# Tuning a minibinder against a bacterial SH3b domain-containing protein

Target, a bacterial SH3b domain-containing protein: MPRAFRGAFLAALLTLTIATPVMATSGPGCLVVVNVASNDALNMRARPSANARIVDVLPPQTHGIIHLDGACQPAGAPWASRWCPVTHYNGDRTIKGWVKARFVRDSDCP

Starting binder, 94 residues: QLEALTEEEQRRLIEAIERGDPEAIRREADEALDRLRNLFSTVPLSPREENIAYSLWRLLAVIRANADDLSEEERAEGIQRIRDLNEAFRRASQ

Here is the predicted structure of the unmutated complex.
């Protein structure tokens, strides 16, 4: 895999340092991809299972907007084994699915 | 004329997907993914070209990942999206 698809150029998803007019609508509810090699991608799945069909892929640094839709489940499981329900906004398509929690961390939504 | 996939690459990929042959799908998708990877690294793409090529790359990655388990409906939809994205890229590059 080359050095990612200009992924560094879309790192603007983490440009939360811009002093935009922050309304009460800002807050945690989005995710960024972590613990995934730059030449690889996080699989997004139809169900909260490693055996479920892959419905999207999320490269680090170029994944766009990943909205966290609810609590990562199941609550009684170790964090690394949990699955997070997400919506991925991807140009003209919006796709819902699940990602393994160990590969994401909380971020403010852009 | 800059192309995300050549007509021949698109044809081989579509034929593999249409017949549902997992090994052929993986082979042709890997070749197409490599072409797109090379395109990103060697050509200064406009933002629109880049967005379309990236969408195509993600679609191919999903098709490849599910090559053993694509329904007829998923294959037909995938084929149509490949055609549409490759055409959209061609138009963006004119």

The site spans target strands and loops, with a nonpolar stretch (I54, V55, V57, P59), polar residues (T62, H63, H88, N90) and charges (R53, D56, D92, R93). The binder meets it through helix 3, the following loop and helix 4. However plausible they seem, all structures and binding effects here are computed, not measured.

Each mutant is made from and compared with the working design, the best so far. Residues belong to the binder unless identified as the target's.

## 1. R37Y/R58W

Q: Does R37Y/R58W reduce the binder's hold on the target?

A: Yes, the predicted hold is greatly reduced. R58, on helix 3, forms a salt bridge with target D56 and hydrogen bonds with target H88 and N90, while R37, on helix 2, has no stable contact. The mutant cannot be placed reliably. Losing R58 is the likelier cause, though neither change is isolated.

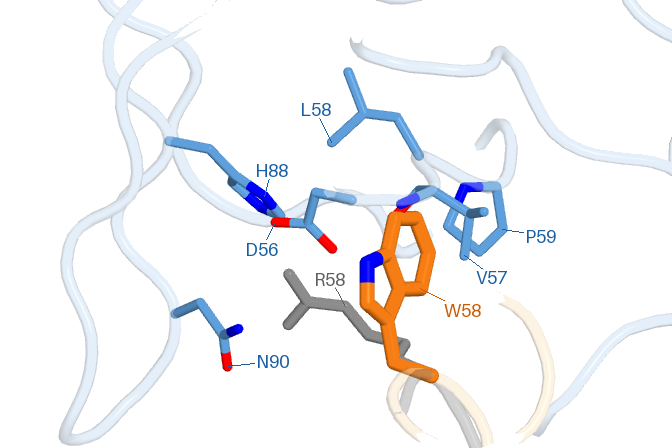
R58W overlaid on the earlier pose near target D56, H88 and N90, with the old side chain gray, the new orange and target residues blue. Dashes in these pictures mark polar contacts in a single prediction; the description keeps to bonds found in a majority of the models.

## 2. E74Q

Q: Is E74Q tolerated without loss of affinity?

A: Yes, predicted affinity is about unchanged. E74, on helix 4, forms a salt bridge with target R53, which neutral glutamine only grazes. This bridge seems dispensable, but with no gain the working design keeps E74.

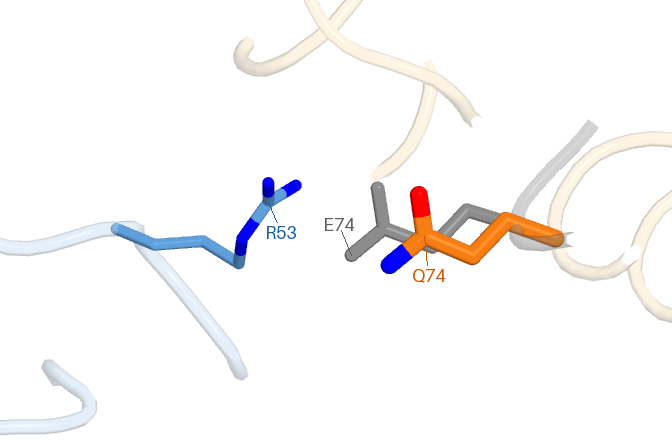
E74Q beside target R53.

## 3. V43Q/R58H/N66W

Q: Is V43Q/R58H/N66W worse at binding than the working design?

A: Yes, it is predicted to be far worse, with no dependable pose. Loop residue V43 has no lasting contact, but N66, on helix 3, rests against target R53 and hydrogen-bonds to the target's I54 backbone. Tryptophan may crowd that spot, and a shorter, mostly neutral histidine probably cannot replace R58's bridge to target D56.

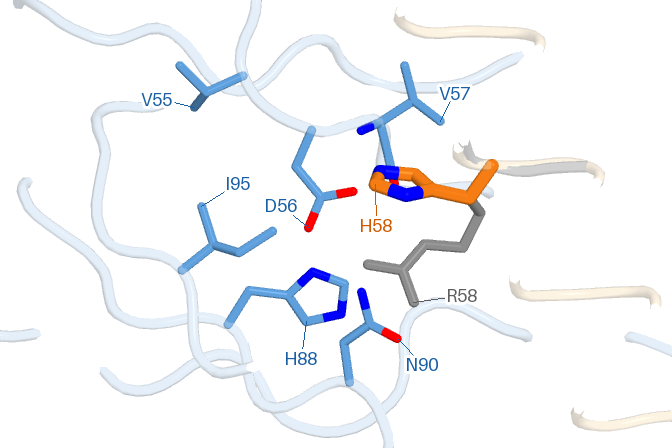
R58H overlaid on the earlier pose near target D56, H88 and N90.

## 4. W57F

Q: Does W57F favour binding or disfavour it?

A: It strongly favours predicted binding. On helix 3, tryptophan lies against target V57 and P59, and phenylalanine keeps only the latter contact. However, S55 gains a hydrogen bond to target D92, and R58 gains one to the target's N90 backbone. The smaller ring may let the helix settle better. W57F joins the working design.

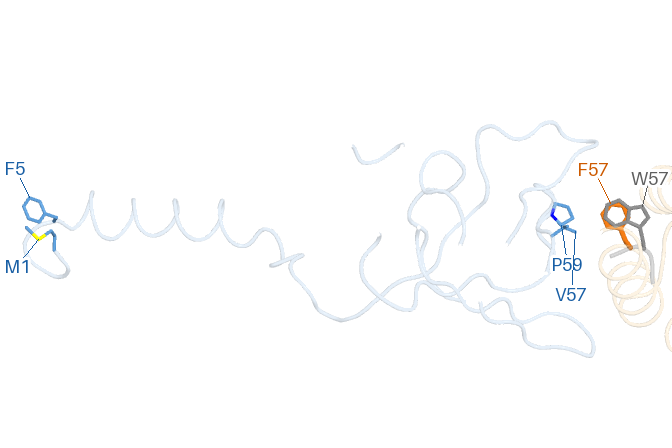
W57F beside target V57 and P59.

## 5. Y54T/S55N/R58S

Q: After Y54T/S55N/R58S, does the binder attach better than before?

A: No, it is expected to attach far less well. The new helix 3 residues all make hydrogen bonds: T54 to target T62, N55 to target N90 and R93, and S58 to target V57. These apparently cannot repay the loss of Y54's broad packing, R58's salt bridge to target D56 and R81's to target D92.

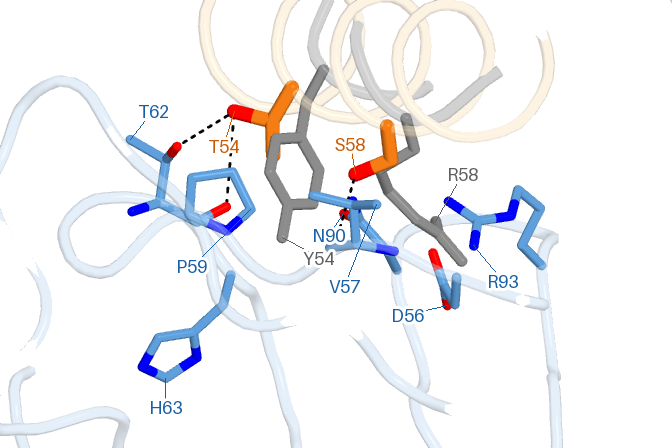
Y54T/R58S near target D56, V57, P59 and T62.

## 6. E74K

Q: Does E74K loosen the binder's hold?

A: Yes, the modelled hold is far weaker, and no convincing pose emerges. Lysine puts a positive charge where glutamate pairs with target R53. Since neutral glutamine is tolerated in mutant 2, repulsion is a better explanation than the missing bridge.

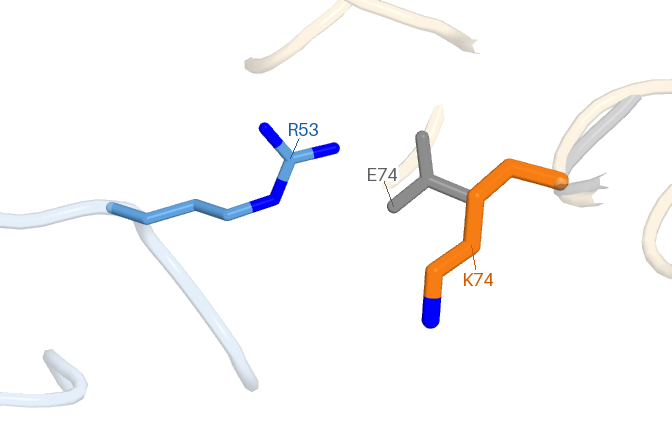
E74K overlaid on the earlier pose beside target R53.

## 7. Y54Q

Q: Is Y54Q tolerated with affinity intact?

A: No, much predicted affinity is lost. Y54 lies against target P59, H63, H88 and N90, hydrogen-bonding to the target's H88 and H63 backbone. Glutamine only skims this surface, and R58 loses its bond to the target's N90 backbone. Polarity alone seems no substitute for the ring.

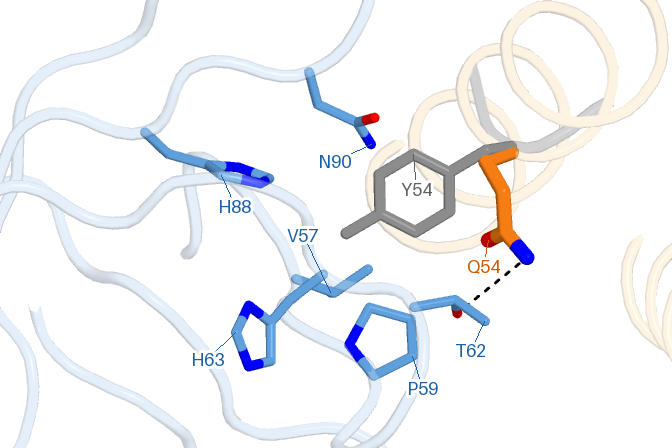
Y54Q among target P59, T62, H63, H88 and N90.

## 8. R58N

Q: Is the R58N mutant a worse binder than the working design?

A: Yes, it is computed to be far worse, and its placement is uncertain. This single change shows that R58 matters in its own right. Asparagine presumably lacks both the charge to pair with target D56 and the length to lie against target H88.

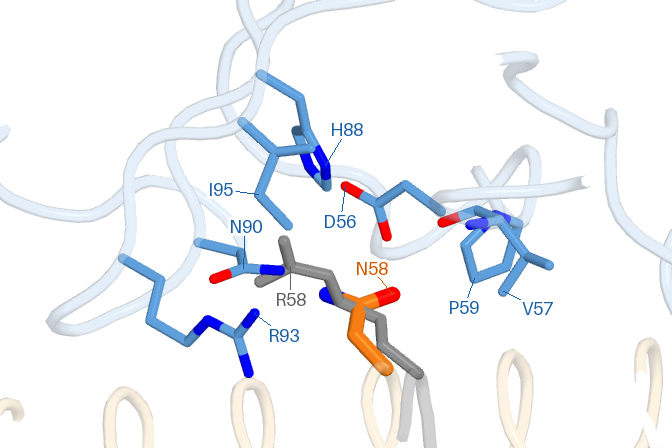
R58N near target D56, H88 and N90.

## 9. E77R

Q: Does E77R favour or disfavour binding?

A: It disfavours predicted binding. E77, on helix 4, only brushes target R93 in the working design, and arginine makes no lasting contact. So small a contact loss explains little, but an acid may better suit the nearby positive charge.

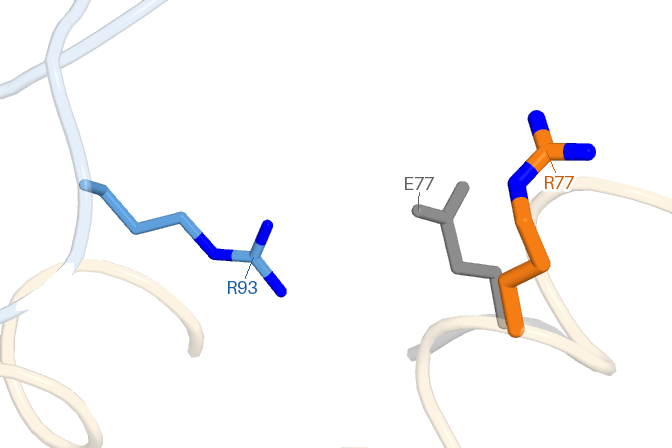
E77R near target R93.

## 10. E50Y/R58E

Q: Does the binder attach better after E50Y/R58E?

A: No, predicted attachment is far poorer, without a reliable pose. E50, on helix 3, has no regular target partner. R58E replaces the positive partner of target D56 with another acid, so repulsion is plausible, though E50Y may contribute.

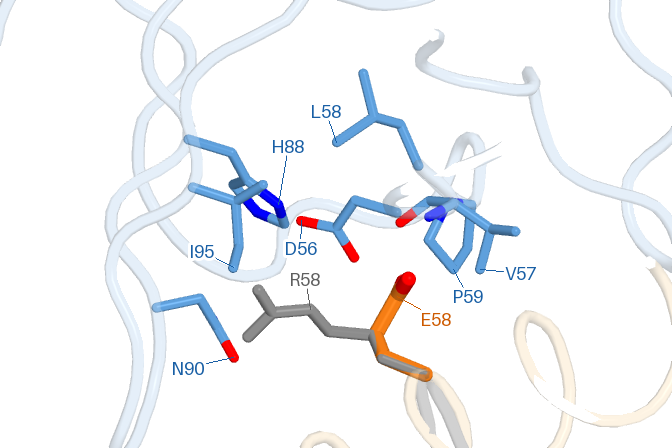
R58E overlaid on the earlier pose near target D56 and H88.

## 11. E50L/S55N

Q: Does E50L/S55N reduce how well the binder holds on?

A: No, the predicted hold becomes firmer. N55 stays against target D92 but trades serine's hydrogen bond there for one to target N90, and F57 gains contact with target V57. Neither E50 nor L50 touches the target consistently here, yet the credit cannot be divided. Both changes enter the working design.

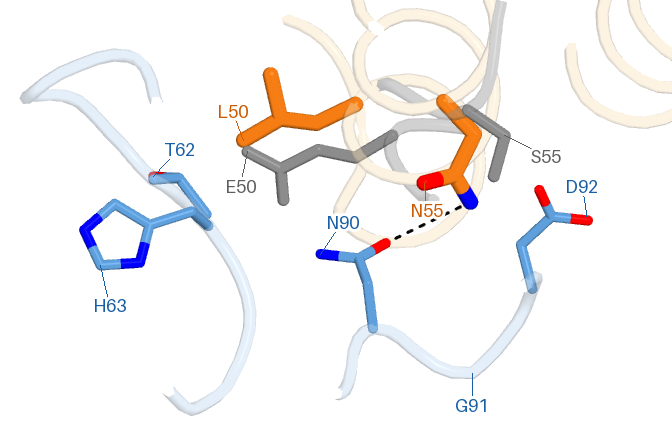
E50L/S55N near target T62, N90 and D92.

## 12. Y54W/F57M

Q: Is Y54W/F57M tolerated without costing affinity?

A: No, computed affinity falls sharply, and the pose is unresolved. Tryptophan is bulkier than Y54 and lacks its hydroxyl, the likely partner of target H88. Methionine replaces F57's flat ring against target V57 and P59 with a flexible chain. Either could spoil the fit.

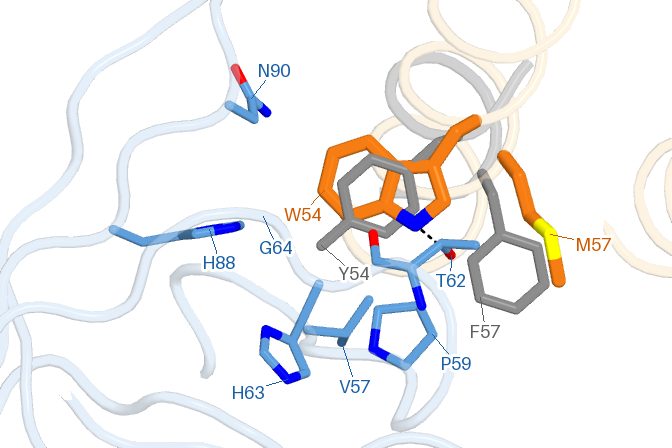
Y54W/F57M near target V57, P59 and H88.

## 13. R37L/N51G/N55T

Q: Does R37L/N51G/N55T bind worse than the working design?

A: Yes, far worse by prediction. Hydrogen bonds disappear from R37 to the target's N39 backbone, and from N51 and N55, on helix 3, to target N90. T55 still touches target D92, but F57 leaves target V57. Lost polar contacts probably matter, and glycine may also loosen the helix.

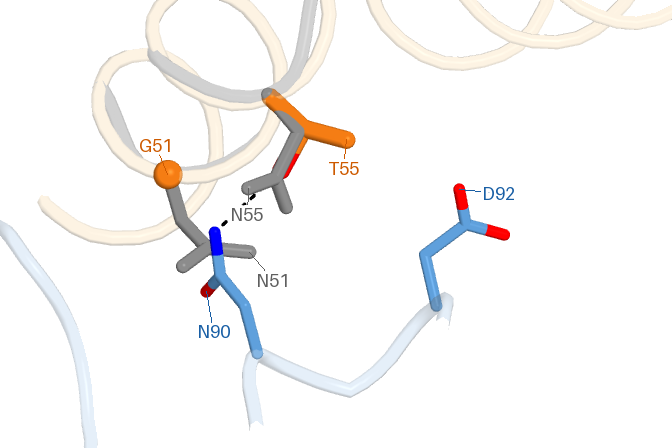
N51G/N55T near target N90 and D92, with the old binder overlaid on the new pose.

## 14. R37K/L70R

Q: Is binding favoured or disfavoured by R37K/L70R?

A: Predicted binding is strongly disfavoured. Lysine merely grazes target N39, losing R37's hydrogen bond. In the loop, L70 hardly meets target R53, whereas R70 brings a like charge close to it. D69 loses its salt bridge to target R53, perhaps as a result, and N55 loses its bond to target N90.

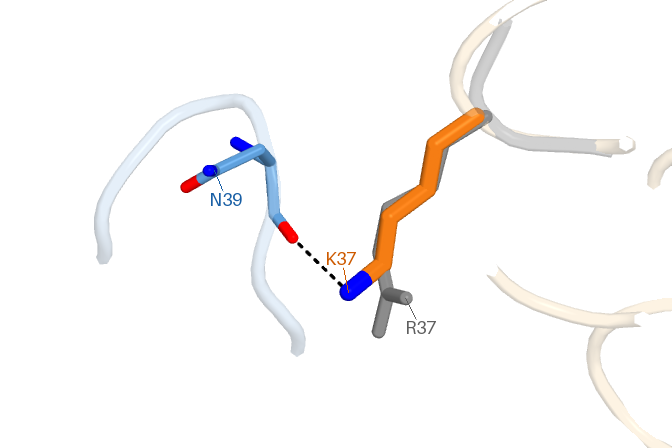
R37K beside target N39.

## 15. N55A/F57W/D69G

Q: With N55A/F57W/D69G, is attachment better than before?

A: No, modelled attachment is much weaker, with no trustworthy pose. Alanine cannot supply N55's hydrogen bond to target N90, and glycine cannot supply D69's salt bridge to target R53. F57W restores the larger ring that fares worse in the comparison of mutant 4. All three may contribute.

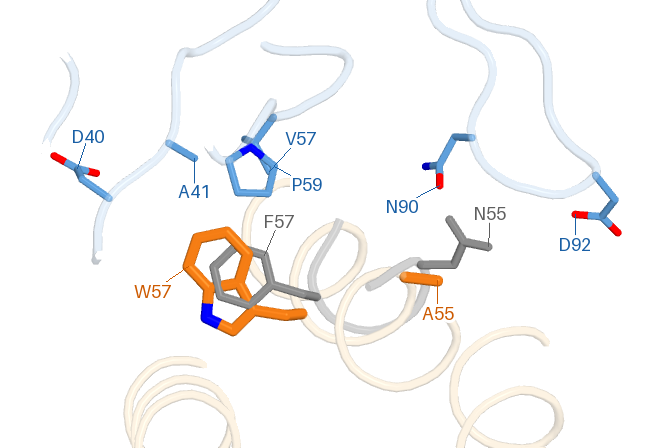
N55A/F57W near target V57, P59, N90 and D92.

## 16. Y54Q/R58E/R81M

Q: Does Y54Q/R58E/R81M weaken the hold on the target?

A: Yes, the expected hold is greatly weakened, and no clear placement is found. Y54Q is already costly alone, and R58E reverses the charge facing target D56. On helix 4, R81M removes both a partner for target D92 and a like charge near target R93, so its own effect is unclear.

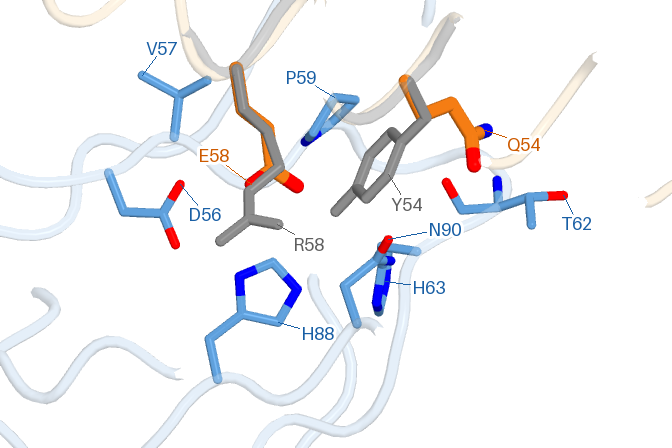
Y54Q/R58E overlaid on the earlier pose near target D56, P59 and H88.

## 17. R58Q/V62A/D69L

Q: Can the binder tolerate R58Q/V62A/D69L without losing affinity?

A: No, predicted affinity drops steeply, leaving the pose in doubt. Neutral residues replace R58 and D69, the salt-bridge partners of target D56 and R53. V62A also shrinks a helix 3 side chain resting on target V55 and D56. Losing R58 alone might suffice, so little follows about the others.

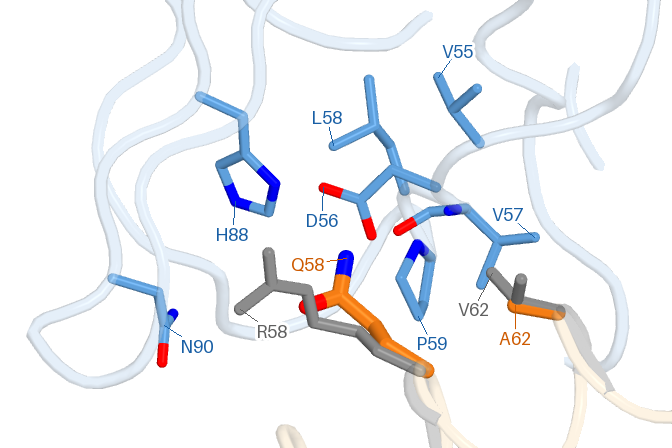
R58Q/V62A overlaid on the earlier pose near target V55, D56 and H88.

## 18. R26K/N38S/L85Y

Q: Is R26K/N38S/L85Y worse at binding than the working design?

A: No, it is predicted to be better. On helix 4, L85 has no stable contact, whereas the longer tyrosine lies against target D92 and hydrogen-bonds to it. Y54 also gains bonds to the target's T62 and H63 backbone. Positions 26 and 38, on helix 2, have no regular target contact before or after, making L85Y the likely but unproven cause. All three enter the working design.

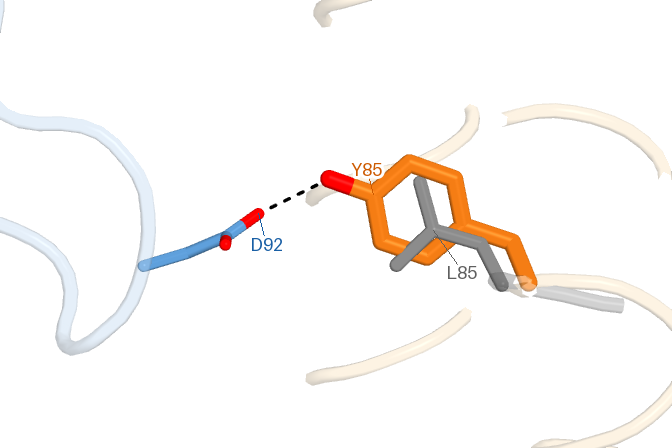
L85Y beside target D92.

## 19. R58L

Q: Does R58L favour binding or work against it?

A: It works strongly against predicted binding, and the mutant finds no assured position. R58 pairs with target D56, rests on target H88 and now hydrogen-bonds to the target's R93 backbone. Leucine offers only nonpolar bulk, which appears insufficient.

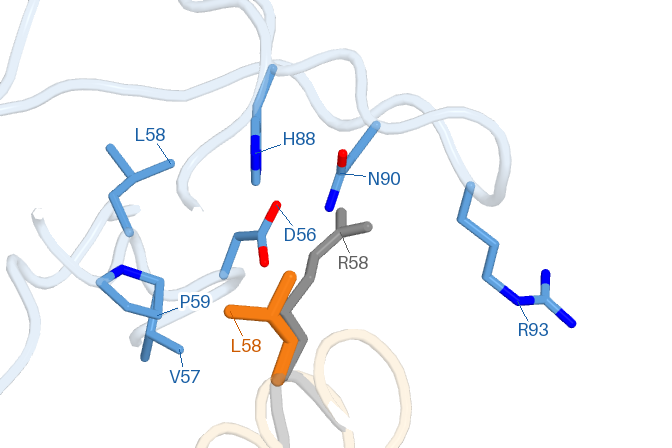
R58L overlaid on the earlier pose near target D56, H88 and R93.

## The final design

Mutant 18 is the overall best. It carries R26K/N38S/E50L/S55N/W57F/L85Y and is predicted to bind far better than the start, with a confidently modelled interface.

Final sequence: QLEALTEEEQRRLIEAIERGDPEAIKREADEALDRLRSLFSTVPLSPRELNIAYNLFRLLAVIRANADDLSEEERAEGIQRIRDYNEAFRRASQ

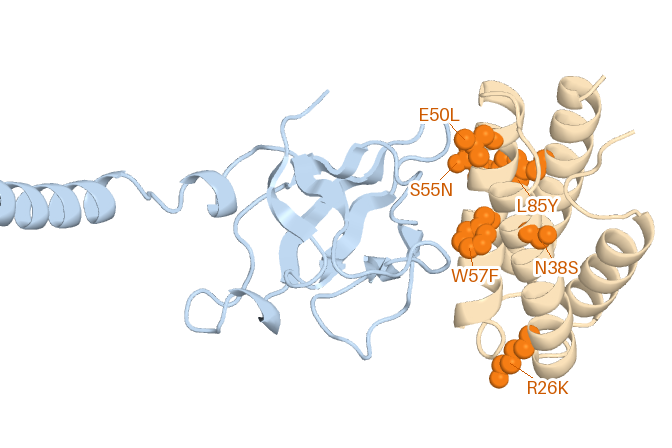
The final complex, with the target pale blue, the binder pale orange and side chains that differ from the start as orange spheres.

## What this target wants

The predictions favour an interface centred on helix 3. Position 58 calls for arginine to pair with target D56, and every mutant replacing it fares far worse. Tyrosine suits position 54, combining packing around target P59 with hydrogen bonds to the target's H88 and loop backbone. At 57, over target V57 and P59, phenylalanine is preferred to tryptophan. A61, V62 and A65 continue the packing, though none is tested alone.

Around this centre, the predictions favour N55 and Y85 against target D92, and L50, which finally rests on target T62, although each arrives with other changes. R37 and N66 supply hydrogen bonds to the target backbone. The target's arginines are best met by acids: D69 and E74 face target R53, and E77 faces target R93. Neutral glutamine also serves at 74.

The predictions argue against positive charge at 74 or 77, and possibly 70, against exchanging Y54's ring for a smaller polar side chain, and against giving up R58.